# Reading a nanobody's interface with an ArsR family regulator

The starting design is a 125-residue nanobody that sits across a helical surface and neighbouring strands of its target, an ArsR family transcriptional regulator from Aurantimonas. All three binding loops (CDRs) take part, along with some of the framework. None of these binders has been made or tested, so every structure and outcome is a computed prediction.

Target sequence: MSDNPDLRNLGLTPTRIFLMHRLNEGPEEDCVGLEMNEMTGRELHTADYLTGAKLAEVVPGWRMTFWYRLTPRGREMMQVLSALGL

Starting binder sequence: QVQLQESGGGLVQAGGSLRLSCAASGRISIIFIMGWYRQAPGKEREFVATINSSGKTLYADSVKGRFTISRDNAKNTVYLQMNSLKPEDTAVYYCAAIAYLEGDDMDTYDYKAYWGQGTQVTVSS

The two are predicted to dock like this:
């Protein structure tokens, strides 16, 4: 995983890939995702990277609560990762 | 603890502009999100804009195209440039931040939301 130069060029470290998997399997309502309080600060820092890379998005909730979920681009990346056994 | 200090509020004519600033100080390790909420008399506090540590911005629909949020990470300061102001923008504007304190373990859920005391913005017609 960390030895794949294509993934490194996309900025997808093992930690970032792991979080993408978590975001792909969050609670089901209208979309999958995680509420901020379900992530540690380290995970939140990683999630903020993914938002900058447009692989995840933040949806504001009530009074400084936030939800994180994969974008369509992020879900497409999950298909690539799955094909690589990641 | 974290203190958030707002500035830049005041009275302005409709169509005018104001720039709000908010500096975070205290024993801060990391600030994940900074932003602005506002509260008009008799209404609930509502989301205005946020910016995260990677620079991703979010805006309420009512302010898109008129307000711009920016952040100076070196100064732990967030700014809200408010253009084309309307009487409906009249409110107390609160700065908010989600942060860890010094000594907090990042492998925990111990980050907290902090709020400033607010700054009044009044837009006269």
């Amino acid at each position: 995983m960390s030895d794949n130069p294509d993934l490194r060029n996309l900025g997808l470290t093992p930690t970032r890939i792991f979080l993408m998997h978590r975001l792909n399997e969050g609670p089901e309502e209208d979309c999958v995702g995680l509420e901020m309080n379900e992530m540690t600060g380290r995970e939140l820092h990683t999630a903020d990277y993914l938002t900058g890379a447009k692989l995840a998005e933040v949806v504001p909730g009530w009074r400084m609560t936030f939800w994180y979920r994969l974008t369509p681009r992020g879900r497409e990346m999950m298909q690539v990762l799955s094909a690589l056994g990641l | 603890q974290v203190q958030l200090q707002e500035s830049g509020g005041g009275l302005v004519q409709a169509g005018g502009s104001l720039r709000l600033s908010c500096a975070a100080s205290g024993r801060i390790s990391i600030i994940f999100i900074m932003g602005w909420y506002r509260q008009a008399p008799g209404k609930e506090r509502e989301f205005v804009a946020t910016i995260n540590s990677s620079g991703k911005t979010l805006y309420a629909d009512s302010v898109k195209g008129r307000f711009t949020i920016s952040r100076d990470n070196a100064k732990n300061t967030v700014y809200l440039q408010m253009n084309s102001l309307k009487p409906e923008d009249t409110a107390v504007y609160y700065c908010a931040a989600i942060a860890y304190l010094e000594g907090d373990d990042m492998d925990t859920y111990d980050y907290k939301a902090y709020w400033g005391q607010g700054t009044q913005v009044t837009v006269s017609s």

Numbering is sequential along each chain and follows no antibody scheme. CDR3 runs along the target from M36 to R42, CDR1 rests against target L44 and H45, and CDR2 meets target D48 and T51. Framework residues help cover target P60 and M64. Each variant is built on and compared with the current lead, initially this design.

## CDR3 beside target G41 and R42

Binder D107 forms a salt bridge with target R42, and the backbone of binder T108 hydrogen-bonds to that of target G41. Which way does predicted affinity move with D107Q+T108H?

Downward. The variant cannot be placed reliably on the target, so its contacts are unknown. Losing the charge pair is a plausible cost, but the two changes cannot be separated.

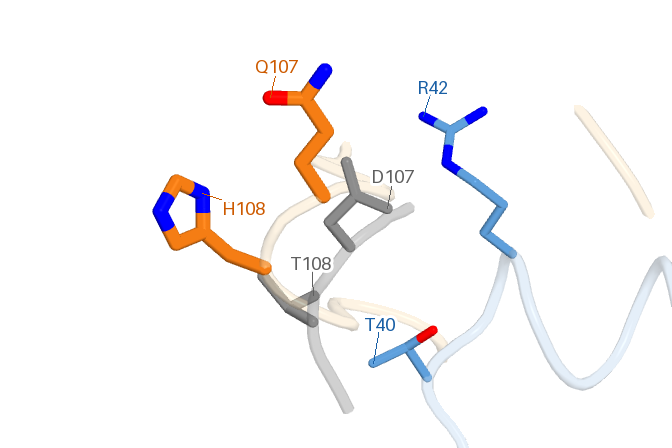
D107Q+T108H is laid onto the earlier pose near target T40 and R42, with old side chains gray, new ones orange and target residues blue. The close-ups each come from a single predicted structure, whose polar contacts are dashed; a bond that most other predictions lack is treated as absent in the text.

Binder M106 lies against target R42 and makes backbone hydrogen bonds with target G41 and R42. Is the M106G variant a weaker or stronger partner?

Weaker, the prediction says, and no dependable pose emerges. Glycine removes the side chain and adds flexibility, which may unsettle the backbone pairing.

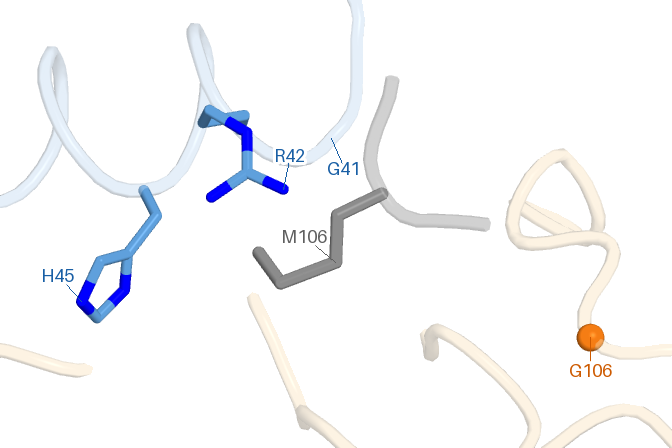
M106G is laid onto the earlier pose beside target G41, R42 and H45.

## The loops around the helical surface

Binder S54 hydrogen-bonds to the backbone of target D48, while binder Y109 covers target N37 through T40. True or false: S54Y+Y109K weakens binding?

False: predicted binding strengthens, and this variant becomes the current lead. Y54 hydrogen-bonds to target H45 and packs against H45, D48 and Y49, while K109 lies along target E38, M39 and T40. Elsewhere, binder S53 loses its hydrogen bond to target D48, and binder R45 approaches the like-charged target R63. Broader packing at 54 or a positive charge near acidic E38 could outweigh those costs, though neither change is isolated here.

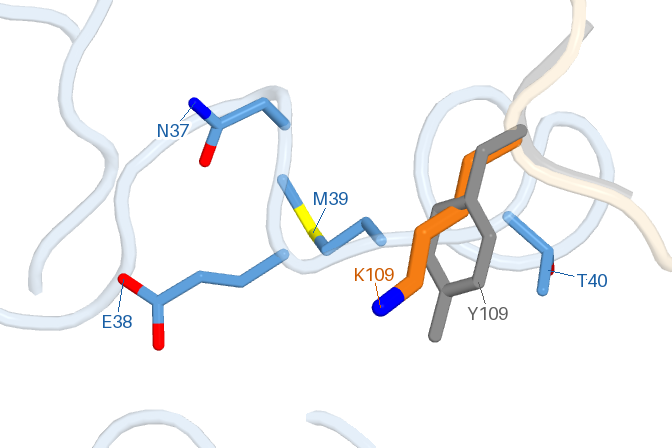
Y109K is shown with target N37, E38, M39 and T40.

The ring of binder F32 rests on target G41, L44 and H45, whereas binder A113 only grazes target M64. What is the expected affinity change for F32G+A113L?

A large decrease, with no trustworthy pose to inspect. Removing the ring probably leaves a gap against the helix, although the larger residue at 113 may also contribute.

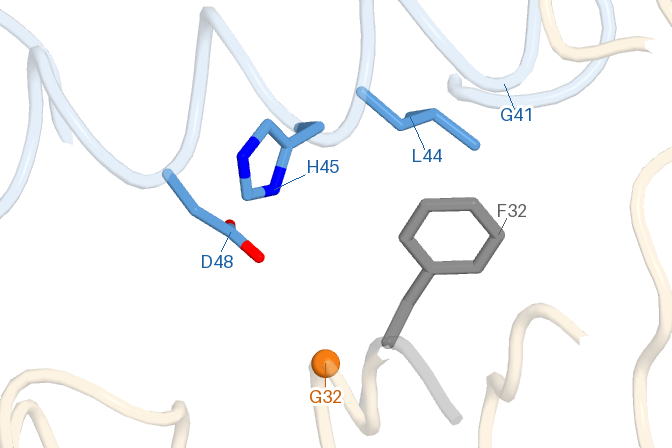
F32G is shown with target G41, L44, H45 and D48.

Binder D107 still pairs with target R42 in the current lead. What does D107Y do to the interaction?

It loosens the modelled interaction. Tyrosine keeps contact with R42 but cannot form the salt bridge, which suggests that the negative charge matters beyond simple packing.

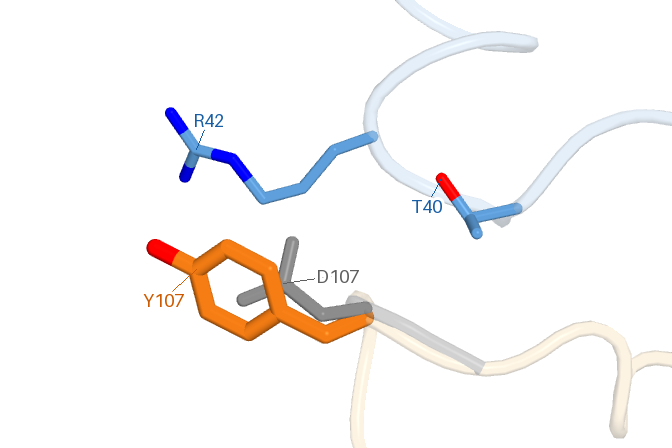
D107Y appears beside target T40 and R42.

## CDR2 over the strands

Binder L58 touches target V58 and P60. In which direction does predicted affinity move with L58A?

It stays about where it is, and the change is not kept. Alanine reaches only P60, while binder I98 gains contact with target F66 and binder N52 gains a hydrogen bond to target D48. Such adjustments may offset the lost packing.

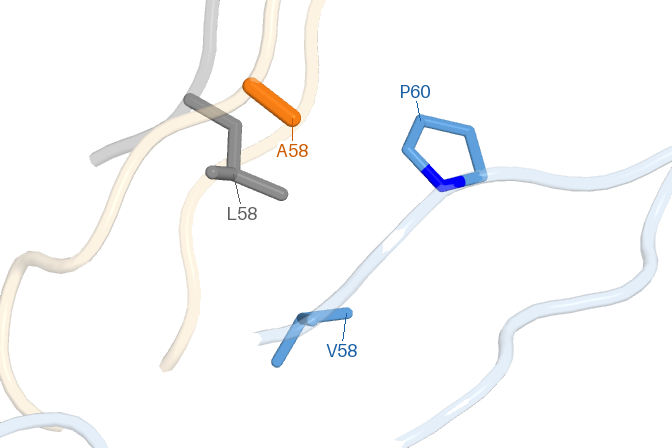
L58A appears with target V58 and P60.

## CDR3 around target M36 to T40

Binder Y111 hydrogen-bonds to the backbone of target M36 and M39 and nestles among target M36, T40, G41 and L44. Does Y111L make a weaker or stronger partner?

A weaker one, by prediction, and its placement is uncertain. Leucine has neither the hydroxyl nor the flat ring, so it probably cannot combine hydrogen bonding and packing as tyrosine does.

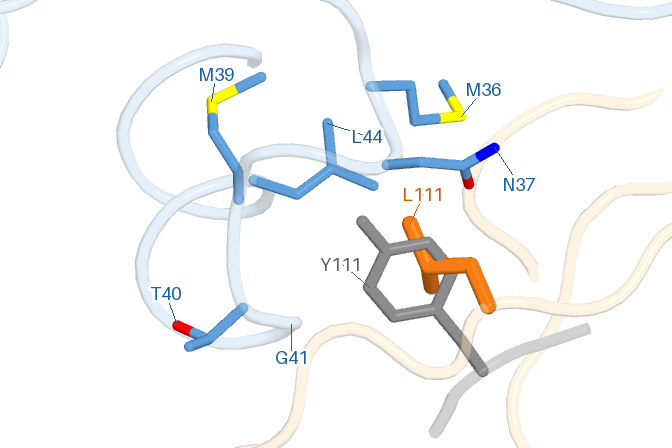
Y111L is shown among target M36, N37, M39, T40, G41 and L44.

Binder K109 lies along target E38, M39 and T40. Is it true that K109E weakens binding?

Yes, predicted binding becomes far weaker. No reliable pose is available, but repulsion between the new glutamate and target E38 is a reasonable inference.

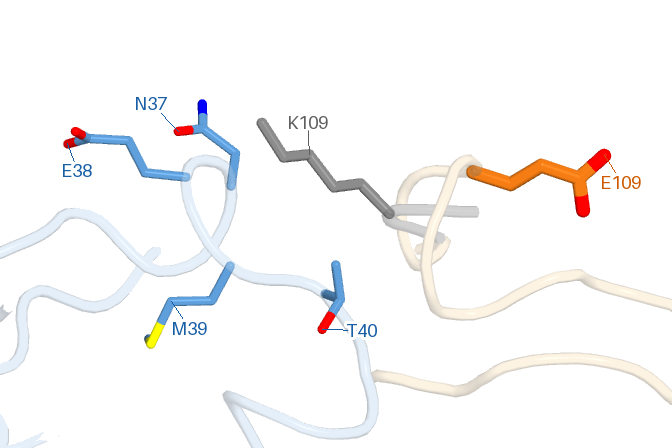
K109E is laid onto the earlier pose near target N37, E38, M39 and T40.

Binder I98 sits against two target methionines, M36 and M64. What affinity change is expected from I98F?

A decrease. Phenylalanine keeps M36 but trades M64 for target F66, and binder I33 shifts from target M64 and F66 to M36. The larger ring seems to rearrange a hydrophobic cluster that isoleucine fits better.

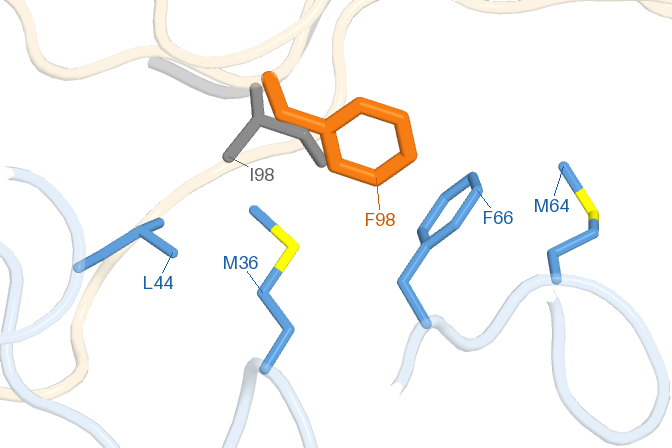
I98F is shown with target M36, L44, M64 and F66.

## The CDR2 tip at target H45 and D48

Binder S53 hardly reaches target H45, while binder Y54 hydrogen-bonds to it and also covers target D48 and Y49. How does S53L+Y54S affect the interaction?

The predicted interaction loosens. Both new residues make backbone hydrogen bonds with target D48, and S54 also bonds to target T51, but the tyrosine's packing is gone. That loss may outweigh the new bonds, although this pair alone cannot show which change is responsible.

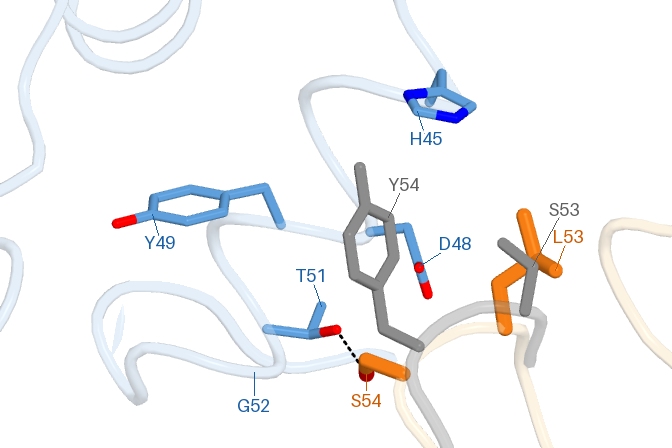
S53L+Y54S appears with target H45, D48, Y49, T51 and G52.

The current lead thus keeps Y54 against target H45, D48 and Y49. Where does predicted affinity go with Y54I?

Almost nowhere, and tyrosine stays. Isoleucine packs only against target D48, while binder S53 regains its hydrogen bond to that residue. A sizeable nonpolar side chain, helped by its neighbour, can apparently stand in for the ring.

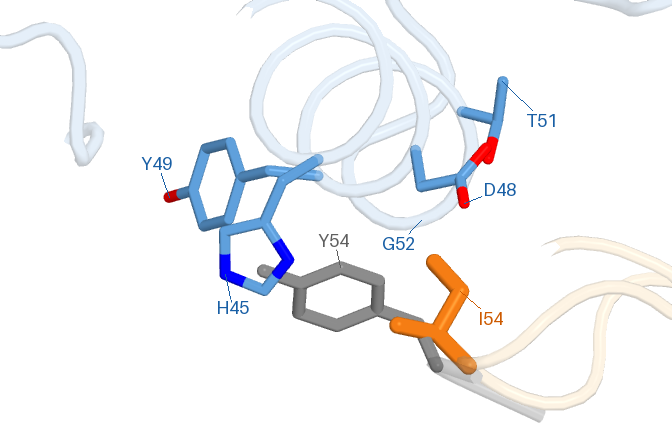
Y54I appears with target H45, D48, Y49, T51 and G52.

## CDR3 near target E38

Binder K109 contacts target E38 and the adjoining loop residues M39 and T40. Is the K109P variant a weaker or stronger partner?

Weaker, as modelled. Proline only brushes M39 and T40, and binder Y111 loses contact with target T40. Together with the glutamate result, this suggests that a long, positive side chain suits the site, though proline may also strain the loop.

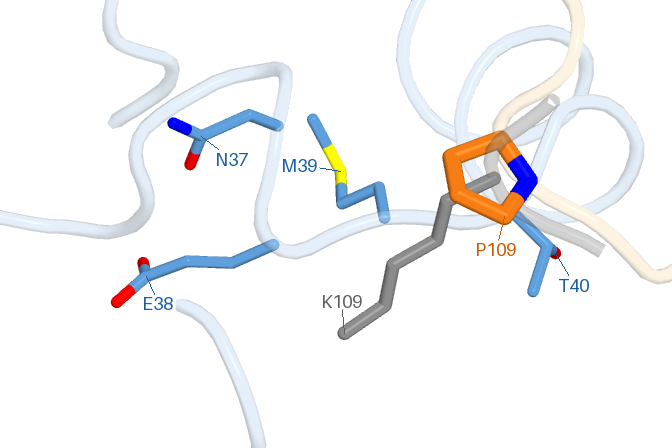
K109P is shown with target N37, E38, M39 and T40.

## CDR2 at target T51

Binder K56 makes only glancing contact with target T51. True or false: K56S weakens binding?

False; predicted binding barely shifts, and the change is set aside. Serine hydrogen-bonds to T51, but binder Y37 loses its bond to the backbone of target M64, so gains and losses may cancel.

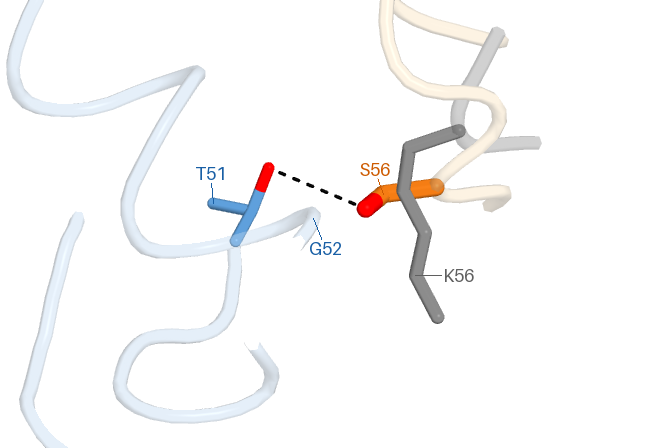
K56S is shown beside target T51 and G52.

That leaves binder K56 skimming target T51. What is the expected affinity change for K56V?

An increase, and the variant becomes the current lead. Valine packs against T51, and binder I33 moves from target M64 to M36. A compact nonpolar side chain probably suits threonine's methyl group better than flexible lysine or small, polar serine does.

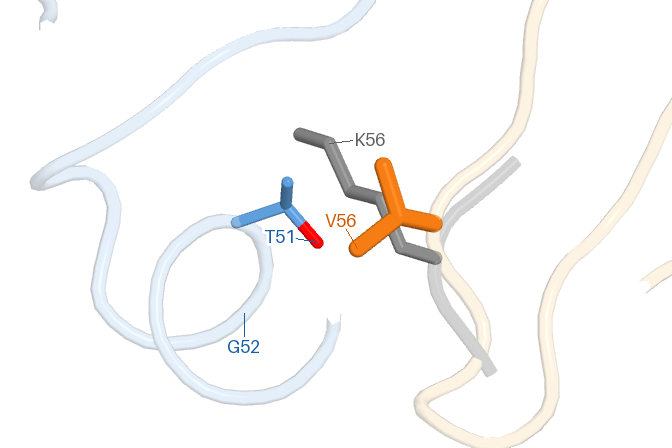
K56V is shown beside target T51 and G52.

## The helical surface from target G41 to T51

Binder Y100 rests on target G41 and hydrogen-bonds to its backbone. What does Y100M do to the interaction?

It tightens the predicted interaction, and the change joins the current lead. Methionine keeps the G41 contact without the hydrogen bond, and binder I30 now reaches target H45. A flexible side chain may let the loops settle differently, but the contacts do not clearly explain the gain.

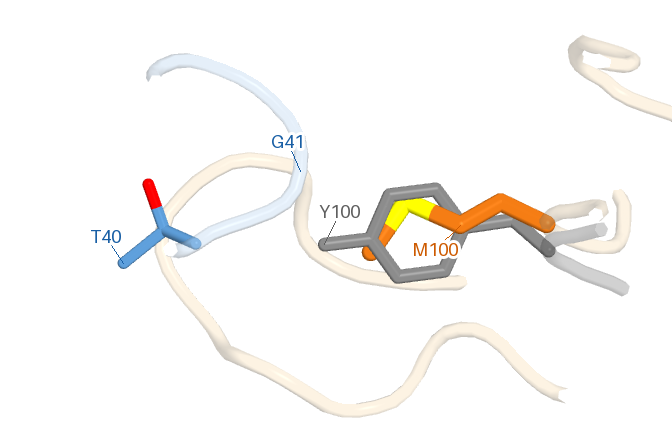
Y100M appears with target T40 and G41.

Binder S53 remains at the fringe of target H45. Which way does predicted affinity move with S53L alone?

It holds roughly level, so serine stays. Leucine also scarcely touches H45, and binder Y54 loses its packing there. Although the lead has since changed, this hints that Y54S was the costly half of S53L+Y54S.

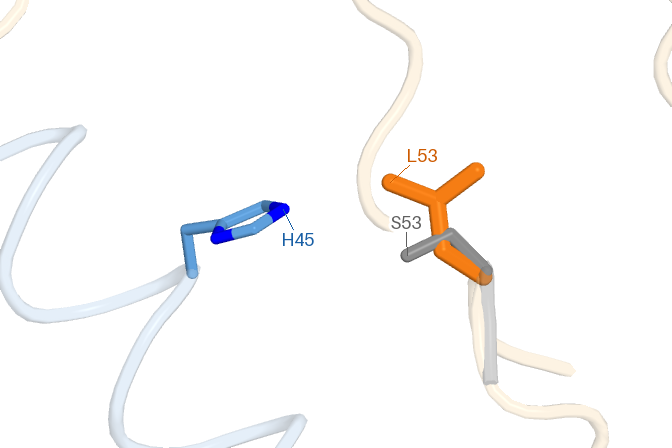
S53L appears beside target H45.

Binder N52 lies against target D48 and hydrogen-bonds to target T51, which binder V56 also touches. Is the N52F+V56I variant a weaker or stronger partner?

Weaker, according to the prediction. F52 reaches target D48, V58 and F66, and I56 stays on T51. However, the hydrogen bond from position 52 disappears, as does the one between binder Y54 and target H45. Added bulk may not repay those losses, though neither change is tried alone.

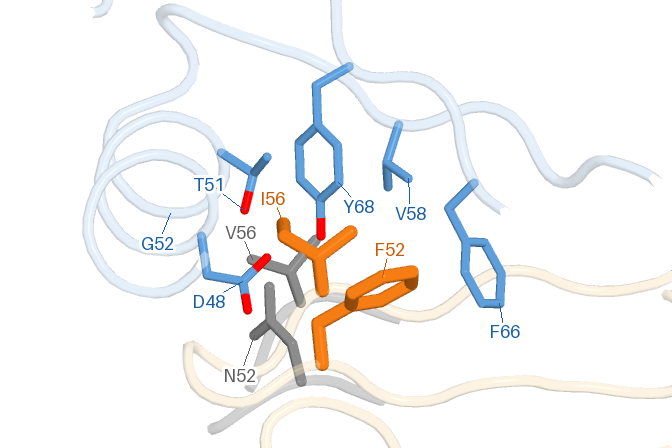
N52F+V56I is shown with target D48, T51, G52, V58, F66 and Y68.

Binder F32 spans target G41, L44 and H45. Is it true that F32V weakens binding?

Yes, and the predicted loss is large. Valine reaches only L44, while binder Y54 loses its hydrogen bond to target H45 and binder D107 its packing against target R42. In line with F32G+A113L, this suggests that the ring both covers the helix and steadies neighbouring contacts.

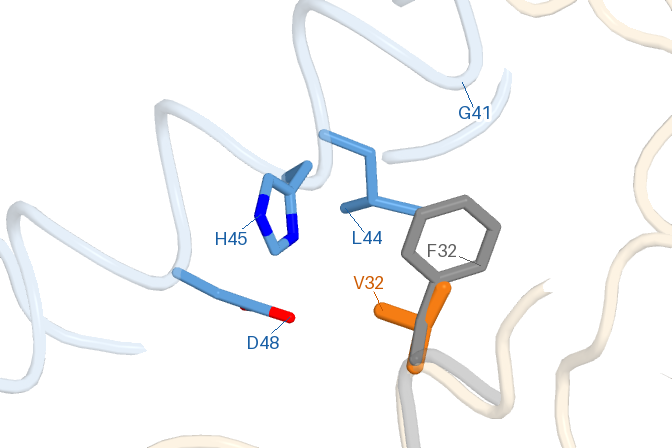
F32V is shown with target G41, L44, H45 and D48.

## What this target wants from a binder

The best design in the series carries S54Y+K56V+Y100M+Y109K. It is predicted to bind far better than the start, with moderate confidence in the modelled interface.

Final binder sequence: QVQLQESGGGLVQAGGSLRLSCAASGRISIIFIMGWYRQAPGKEREFVATINSYGVTLYADSVKGRFTISRDNAKNTVYLQMNSLKPEDTAVYYCAAIAMLEGDDMDTKDYKAYWGQGTQVTVSS

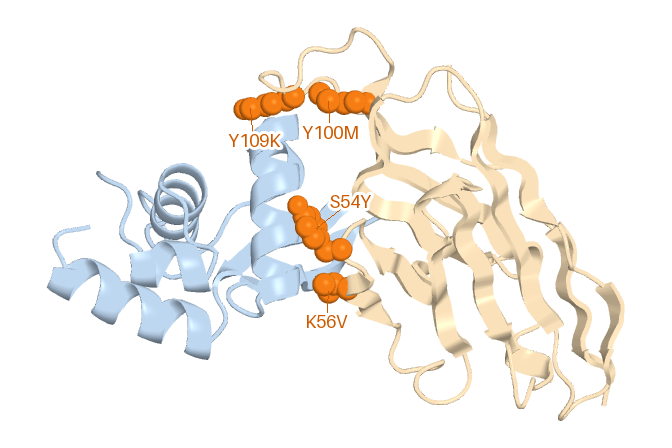
The whole final complex shows the target in pale blue and the binder in pale orange, with side chains that differ from the start as orange spheres.

The predictions favor two aromatic anchors on the binder: F32 over target G41, L44 and H45, and Y111 bonded to the backbone of target M36 and M39. They also favor complementary charges, with binder D107 at target R42 and binder K109 near target E38, alongside the backbone pairing of binder M106 and T108.

Nonpolar side chains do well when they fit, as with binder I98 against target M36 and M64, V56 against target T51, and M100 over target G41. Binder position 54 accepts tyrosine or isoleucine, and polar N52 seems worth keeping, though that evidence comes from a paired change. Positions 53 and 58 tolerate the single changes tried.

The predictions argue against shrinking binder F32, M106 or Y111, enlarging I98 to a ring, removing the charge at 107, or placing glutamate or proline at 109.